The binder, a nanobody, covers a patch of strands and loops on a DUF1540 domain-containing protein from Clostridium. The patch takes in the target's N-terminus, an asparagine-rich stretch, and a long loop running into a strand. All structures and outcomes here are computed predictions, untested by experiment.

Target: MVLLQCSVHNCIHNNSNYCNLNQITIGGSNTYQPDGTNCENFINKSSALTNSISINTPYSNVNCKAEQCIYNKKLKCTANSIDISGYTSSTSEETLCATFQYNPN

Starting binder: QVKLEESGGGLVQAGGSLRLSCAASGRTFSINFLGWFRQTPGKERELVAAIDVDDGRTHYADSVKGRFTISRDNAKSTVYLQMNSLKPEDTAVYYCAAAVEGEYDYYWGPGTQVTVSS

Modelled complex:
């Protein structure tokens, strides 16, 4: 489990800078930069509400398709903590993993 | 599927101790981490403690750190919460939760009441 901070406040899953999902997936399989990554589970709050239980937890399991990241081991994030960010995002592609670090080898 | 079943709740005086148990059954090999949440009426469920199934790392809410201990029986799919130095503000329904690989929502137990009297 990873300490997951998320500043994407217009995501339906965001609660007080944390994520209500027990698992997320970070996209960006061919990127060298943080802004080539994204949170694949982003849903704009303008969508219909689907969650009935409000939870407050800083931890999630993090799968990651960004194989170029130093923290990626077998498509899982091994960082102790990560930050998901973006301006007022309306799509998943406007989000990013700010903790991404390119691993040249 | 995973099923969770809590036990060990009850009434205890301030300063006392309780030990909660959570038995997991079903497809338990796919559990990534287990935890305890608590909830009071009108508030959200908050994480109290969590344990990673793969590496055994533990995490605690600041309000319980140093007083509560989460542990797991390696031979059984059972997780425990040892609650020491209990305070009236620890009064809540305590839920066992499992984070299962490939699923986005937690699996929850039915909950067990813990009441701490002054």
């Amino acid at each position: 489990m990873v300490l997951l901070q998320c500043s994407v406040h217009n995501c339906i899953h965001n609660n007080s800078n944390y994520c209500n999902l027990n698992q997320i997936t970070i996209g960006g399989s061919n990127t060298y930069q943080p802004d080539g990554t994204n949170c694949e589970n982003f849903i704009n709050k303008s969508s219909a509400l689907t969650n009935s239980i409000s939870i407050n937890t800083p931890y999630s399991n993090v799968n990651c398709k960004a194989e170029q990241c130093i923290y990626n081991k077998k498509l899982k994030c091994t960082a102790n903590s990560i930050d998901i960010s973006g301006y007022t995002s309306s799509t998943s592609e406007e989000t990013l993993c700010a903790t991404f670090q390119y691993n040249p080898n | 599927q995973v099923k969770l079943e809590e036990s060990g709740g009850g009434l205890v005086q301030a300063g006392g101790s309780l030990r909660l148990s959570c038995a997991a059954s079903g497809r338990t090999f796919s559990i990534n981490f287990l935890g305890w949440f608590r909830q009071t009426p009108g508030k959200e469920r908050e994480l109290v403690a969590a344990i990673d199934v793969d590496d055994g790392r533990t995490h605690y809410a600041d309000s319980v750190k140093g007083r509560f201990t989460i542990s797991r029986d390696n031979a059984k799919s059972t997780v425990y919460l040892q609650m020491n130095s209990l305070k009236p503000e620890d009064t809540a329904v305590y839920y066992c939760a499992a984070a299962v690989e490939g699923e986005y929502d937690y699996y929850w137990g039915p909950g067990t009441q813990v009441t701490v009297s002054s």

Numbering is sequential along each chain, rather than following an antibody scheme. Mutations are always in the binder. Each mutant is made from and compared with the incumbent, the best design so far.

## E103->Q + Y106->E

In CDR3, the backbone of E103 hydrogen-bonds to target N22. Y106 packs against target N22, I55 and T57 and hydrogen-bonds to the backbone of target Y59. The mutant ranks far lower, with no reliable pose. Putting a charge beside an isoleucine may be costly, but the mutations cannot be separated.

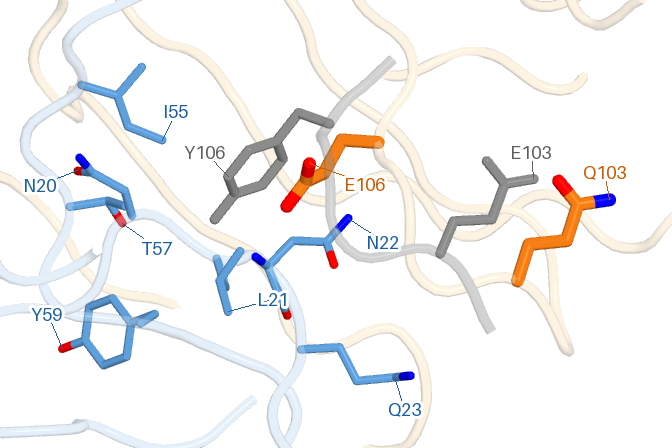
E103->Q + Y106->E laid onto the earlier pose near target N22, I55 and T57, with old side chains gray, new ones orange and target residues blue. Here and below, any dashes link polar atoms that lie close in one sampled model; the description keeps to bonds found in a majority of the models.

## H59->F

H59 in CDR2 packs against target Y59 and hydrogen-bonds to it. The mutant is predicted to bind better and becomes the incumbent. Phenylalanine gives up that bond but touches both target Y59 and M1. The extra packing may help, though CDR3 also gains backbone hydrogen bonds to target N22 and Q23, so the cause is uncertain.

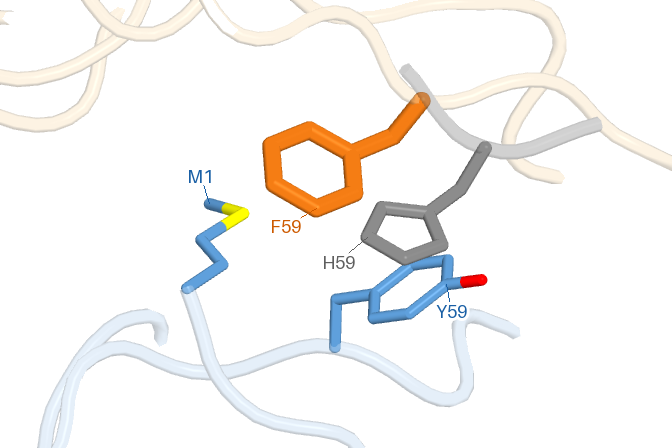
H59->F beside target M1 and Y59.

## G102->N + Y106->I

G102 grazes target Q23, while Y106 rests on target N22 and I55. This pair is a far poorer predicted binder and cannot be placed with confidence. Isoleucine may not fill the ring's space, or the loop may need glycine's flexibility.

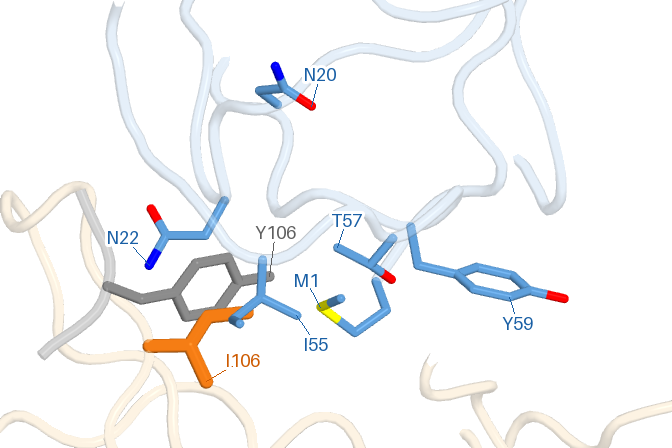
Y106->I near target N22, I55 and T57.

## F59->H + Y104->K

F59 contacts target M1 and Y59. Y104 lies against target L21, Q23 and N41, its backbone bonded to target N22. The mutant ranks far lower and has no dependable pose. Histidine undoes the earlier gain, but the starting design docked with it, so a charge at 104 plausibly adds to the damage.

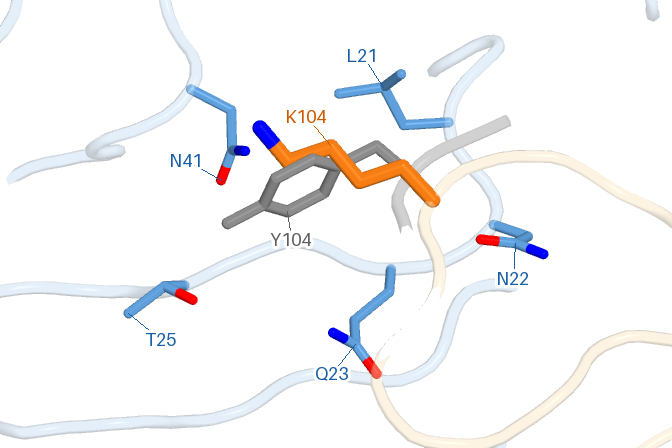
Y104->K near target L21, Q23 and N41.

## N32->L + E103->D

N32 in CDR1 brushes target N61, and E103 bonds through its backbone to target N22 and Q23. Predicted binding is far better, and both mutations carry forward. L32 only skims target Q23 and N61. D103 keeps the same bonds, and neighboring G102 gains one to target Q23. The shorter acid may steady the loop, although the contacts change little for so large a gain.

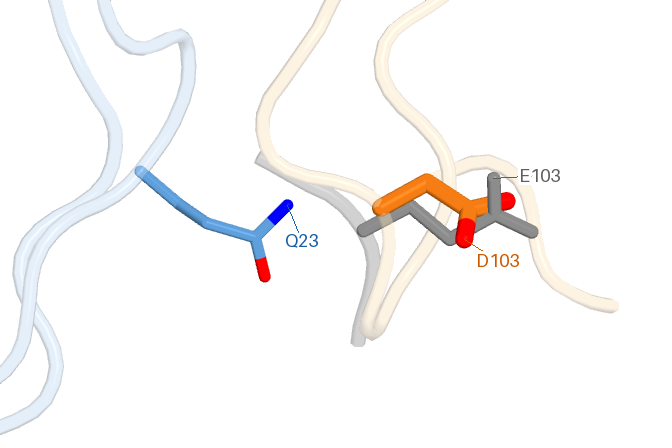
E103->D beside target Q23.

## F33->G + D54->L

F33 in CDR1 packs against target M1 and N61, and D54 in CDR2 forms a salt bridge with target K76. The changes are predicted to destabilize the complex. Neither new residue keeps a steady contact, so the lost ring, the lost charge pair or both are likely responsible.

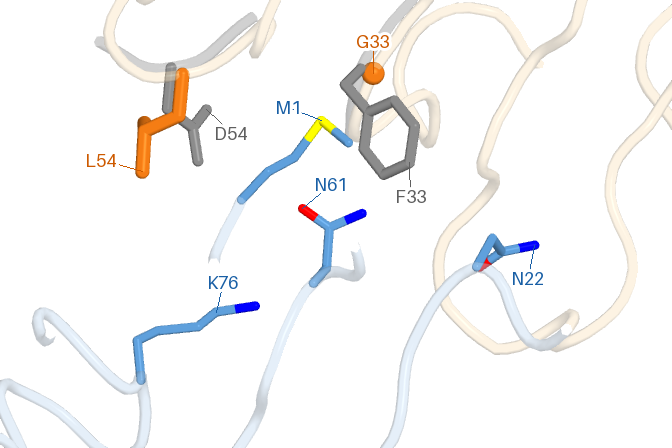
F33->G + D54->L near target M1, N61 and K76.

## L32->Y + E101->H

L32 lightly touches target Q23 and N61, and E101 in CDR3 just reaches target Q23. The mutant ranks far lower. Y32 packs against target M1 and N61 and hydrogen-bonds to target N22, while H101 makes only glancing contacts. However, binder F33, A50 and G102 each lose a contact, suggesting that the new residues disturb the surrounding fit.

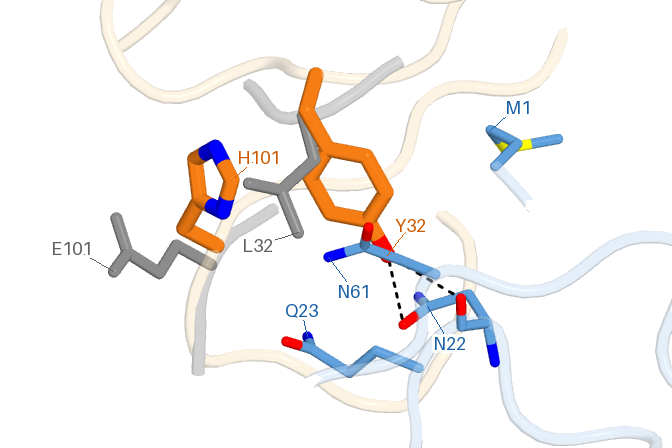
L32->Y + E101->H among target M1, N22, Q23 and N61.

## F33->H + D54->E

F33 sits against target M1 and N61, and D54 pairs with target K76. The result is a better predicted binder and the new incumbent. H33 packs against target M1 and N22 and hydrogen-bonds to target N61, while E54 keeps the salt bridge. A polar ring probably suits a site lined with amides.

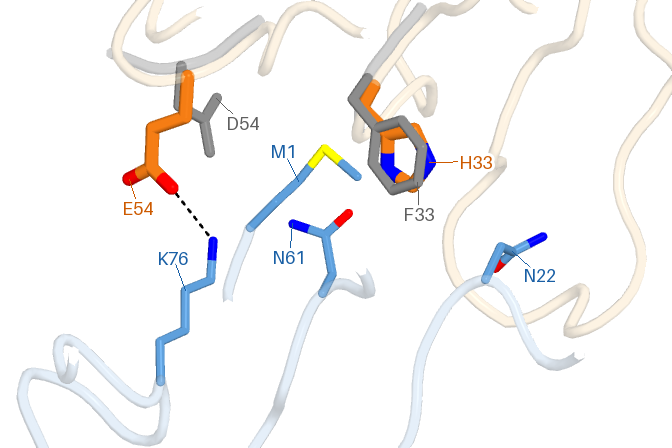
F33->H + D54->E with target M1, N22, N61 and K76.

## D52->L + F59->H

D52 in CDR2 packs against target M1 and hydrogen-bonds to its backbone. F59 touches target M1 and Y59. Predicted binding is far worse, and no trustworthy pose emerges. Leucine's side chain cannot make that hydrogen bond, which may compound the cost of restoring histidine.

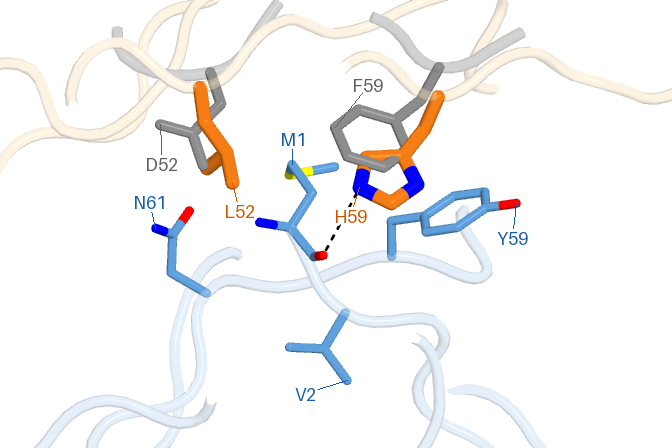
D52->L + F59->H near target M1 and Y59.

## F59->Y + Y104->I

F59 lies on target M1 and Y59, while Y104 packs against target Q23 and bonds through its backbone to target N22. The mutant ranks about the same, so the incumbent stays. The new tyrosine keeps the packing and adds a hydrogen bond to the backbone of target M1. I104 touches target L21 and retains the backbone bonds, suggesting that 104 needs no ring.

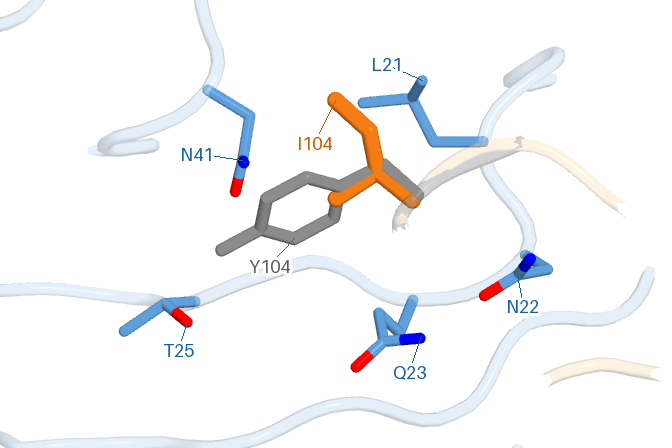
Y104->I near target L21, N22 and Q23.

## F29->E

F29 in CDR1 has no lasting contact with the target. Predicted binding is essentially unchanged, and the mutation is not kept. Glutamate makes no steady contact either, as expected outside the interface.

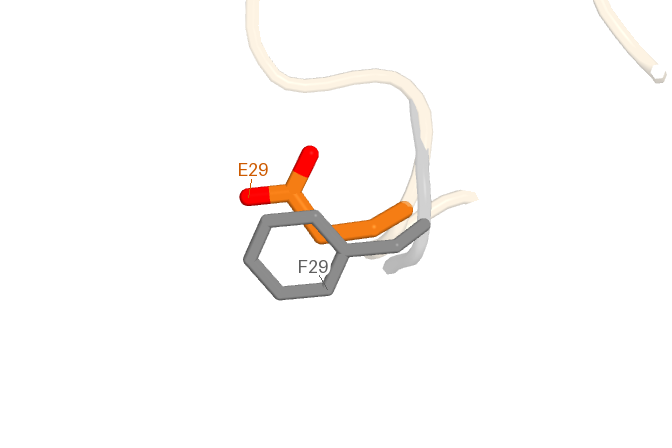
F29->E, with no target residue close enough to draw.

## F59->D

F59 packs against target M1 and Y59. The mutant ranks level with the incumbent, which stays. D59 touches only target Y59, but binder D52 gains a hydrogen bond to target N61, and binder R57 one to the backbone of target M1. These may compensate, and an aromatic ring appears optional here.

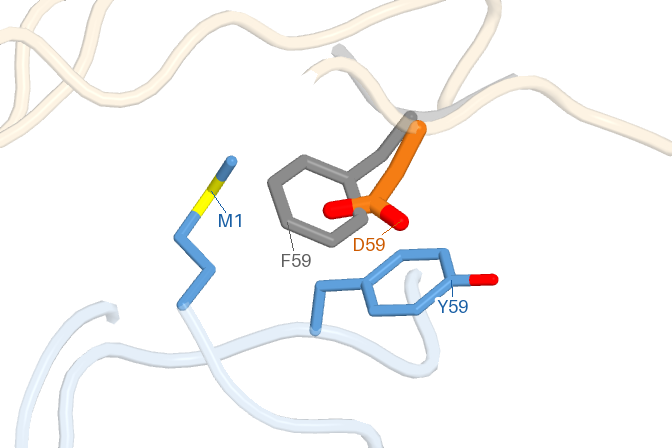
F59->D beside target M1 and Y59.

## D105->E

D105 in CDR3 hydrogen-bonds through its backbone to target N22. The mutant is a comparable predicted binder and is not adopted. E105 keeps that bond and reaches target S52 with another, which apparently adds little.

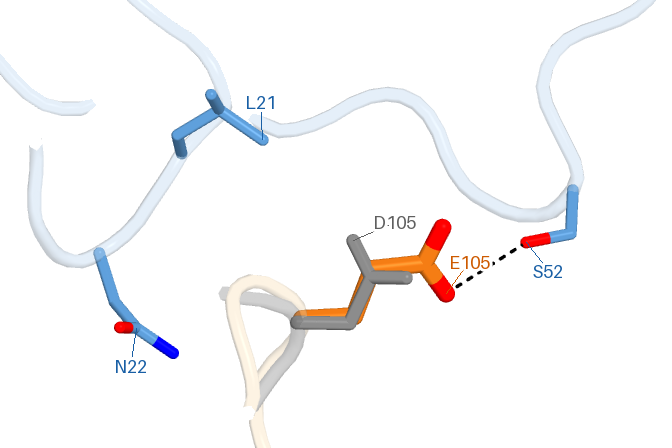
D105->E near target N22 and S52.

## D103->E + D105->G

Both aspartates bond through their backbones to target N22, and D103 also to target Q23. This mutant ranks far lower. The pose shifts: E103 loses target Q23, G105 adds a backbone bond to target N20, and framework F37 leaves target I55 and T57. The longer acid, the flexible glycine or both may reshape CDR3.

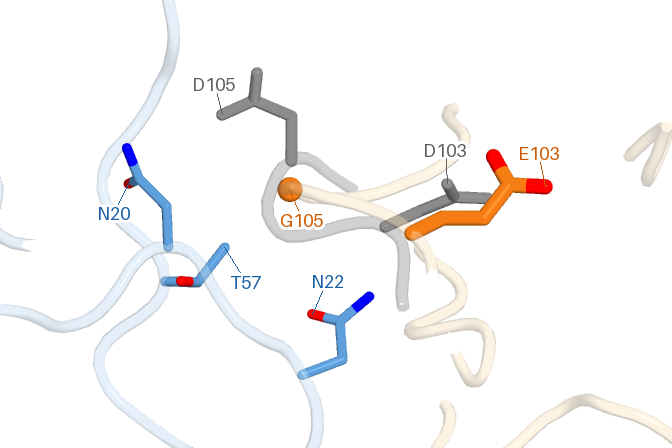
D103->E + D105->G near target N20, N22 and T57, with the old binder laid onto the new pose.

## L32->N

L32 now packs against target Q23 and N61. Reverting it leaves predicted binding about the same, and leucine stays. N32 touches both residues only lightly. This suggests that the earlier large gain came mainly from E103->D, although the background has since changed.

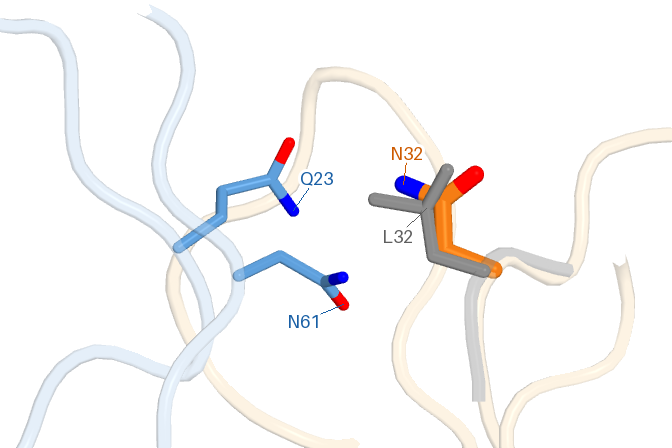
L32->N beside target Q23 and N61.

## H33->F

H33 packs against target M1 and N22 and hydrogen-bonds to target N61. The reversion is predicted to bind worse. F33 touches target M1 and N61 but loses the hydrogen bond and the contact with target N22. With E54 unchanged, this isolates a benefit of histidine, probably from its polar ring.

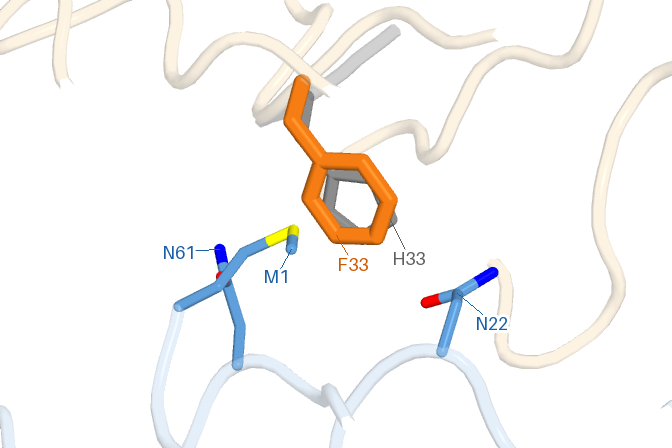
H33->F with target M1, N22 and N61.

## L32->P

L32 rests against target Q23 and N61. The mutant ranks lower. P32 only grazes target N61, and binder G102 loses its bond to target Q23. Since asparagine is tolerated with little packing, proline's constrained backbone is the likelier cause.

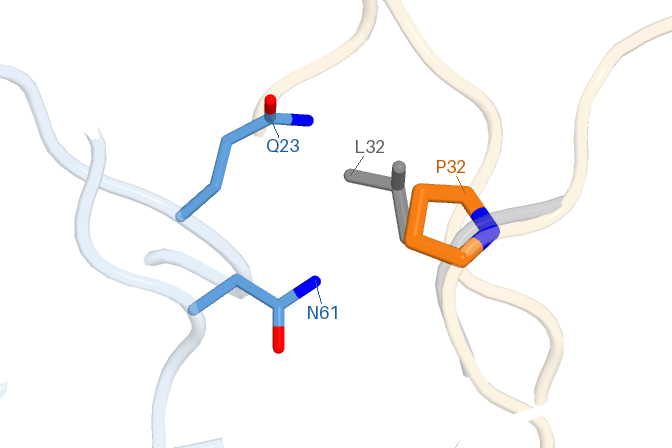
L32->P near target Q23 and N61.

## The resulting design

The best design carries N32->L + F33->H + D54->E + H59->F + E103->D. It ranks far higher than the start and has a confidently predicted interface.

Final binder: QVKLEESGGGLVQAGGSLRLSCAASGRTFSILHLGWFRQTPGKERELVAAIDVEDGRTFYADSVKGRFTISRDNAKSTVYLQMNSLKPEDTAVYYCAAAVEGDYDYYWGPGTQVTVSS

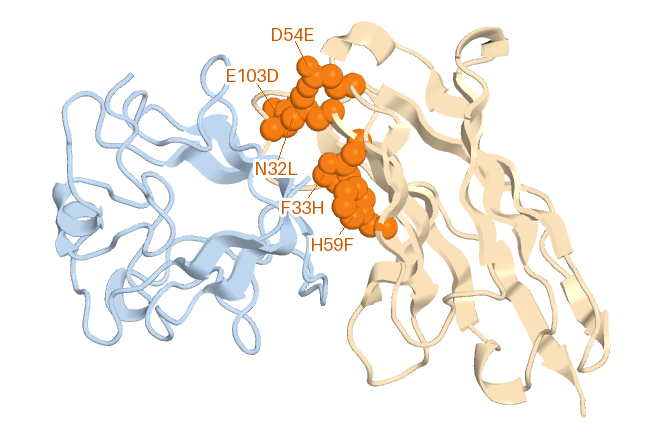
The whole final complex, with the target pale blue, the binder pale orange and side chains that differ from the start as orange spheres.

## What the target wants

The predictions favor a CDR3 whose backbone hydrogen-bonds to target N22 and Q23, with aspartate at 103. Around it, they favor histidine at 33 facing target N61, D52 at the backbone of target M1, and an acid at 54 opposite target K76. Binder Y106 and framework F37 and W108 cover target I55, while framework E44, R45 and L47 hold the same target loop. These framework positions were never varied.

There is latitude elsewhere in the binder. Position 32 accepts leucine or asparagine, 105 either acid, and 29 glutamate. At 59, phenylalanine ranks above histidine, and aspartate does about as well as phenylalanine. Tyrosine at 59 and isoleucine at 104 are tolerated together.

The predictions disfavor proline at 32 and a return to phenylalanine at 33. They also caution against replacing Y106, G102 or D52, stripping the contacts at 33 and 54, or introducing Y32, H101, K104 or G105, though each of these was tried only as part of a pair.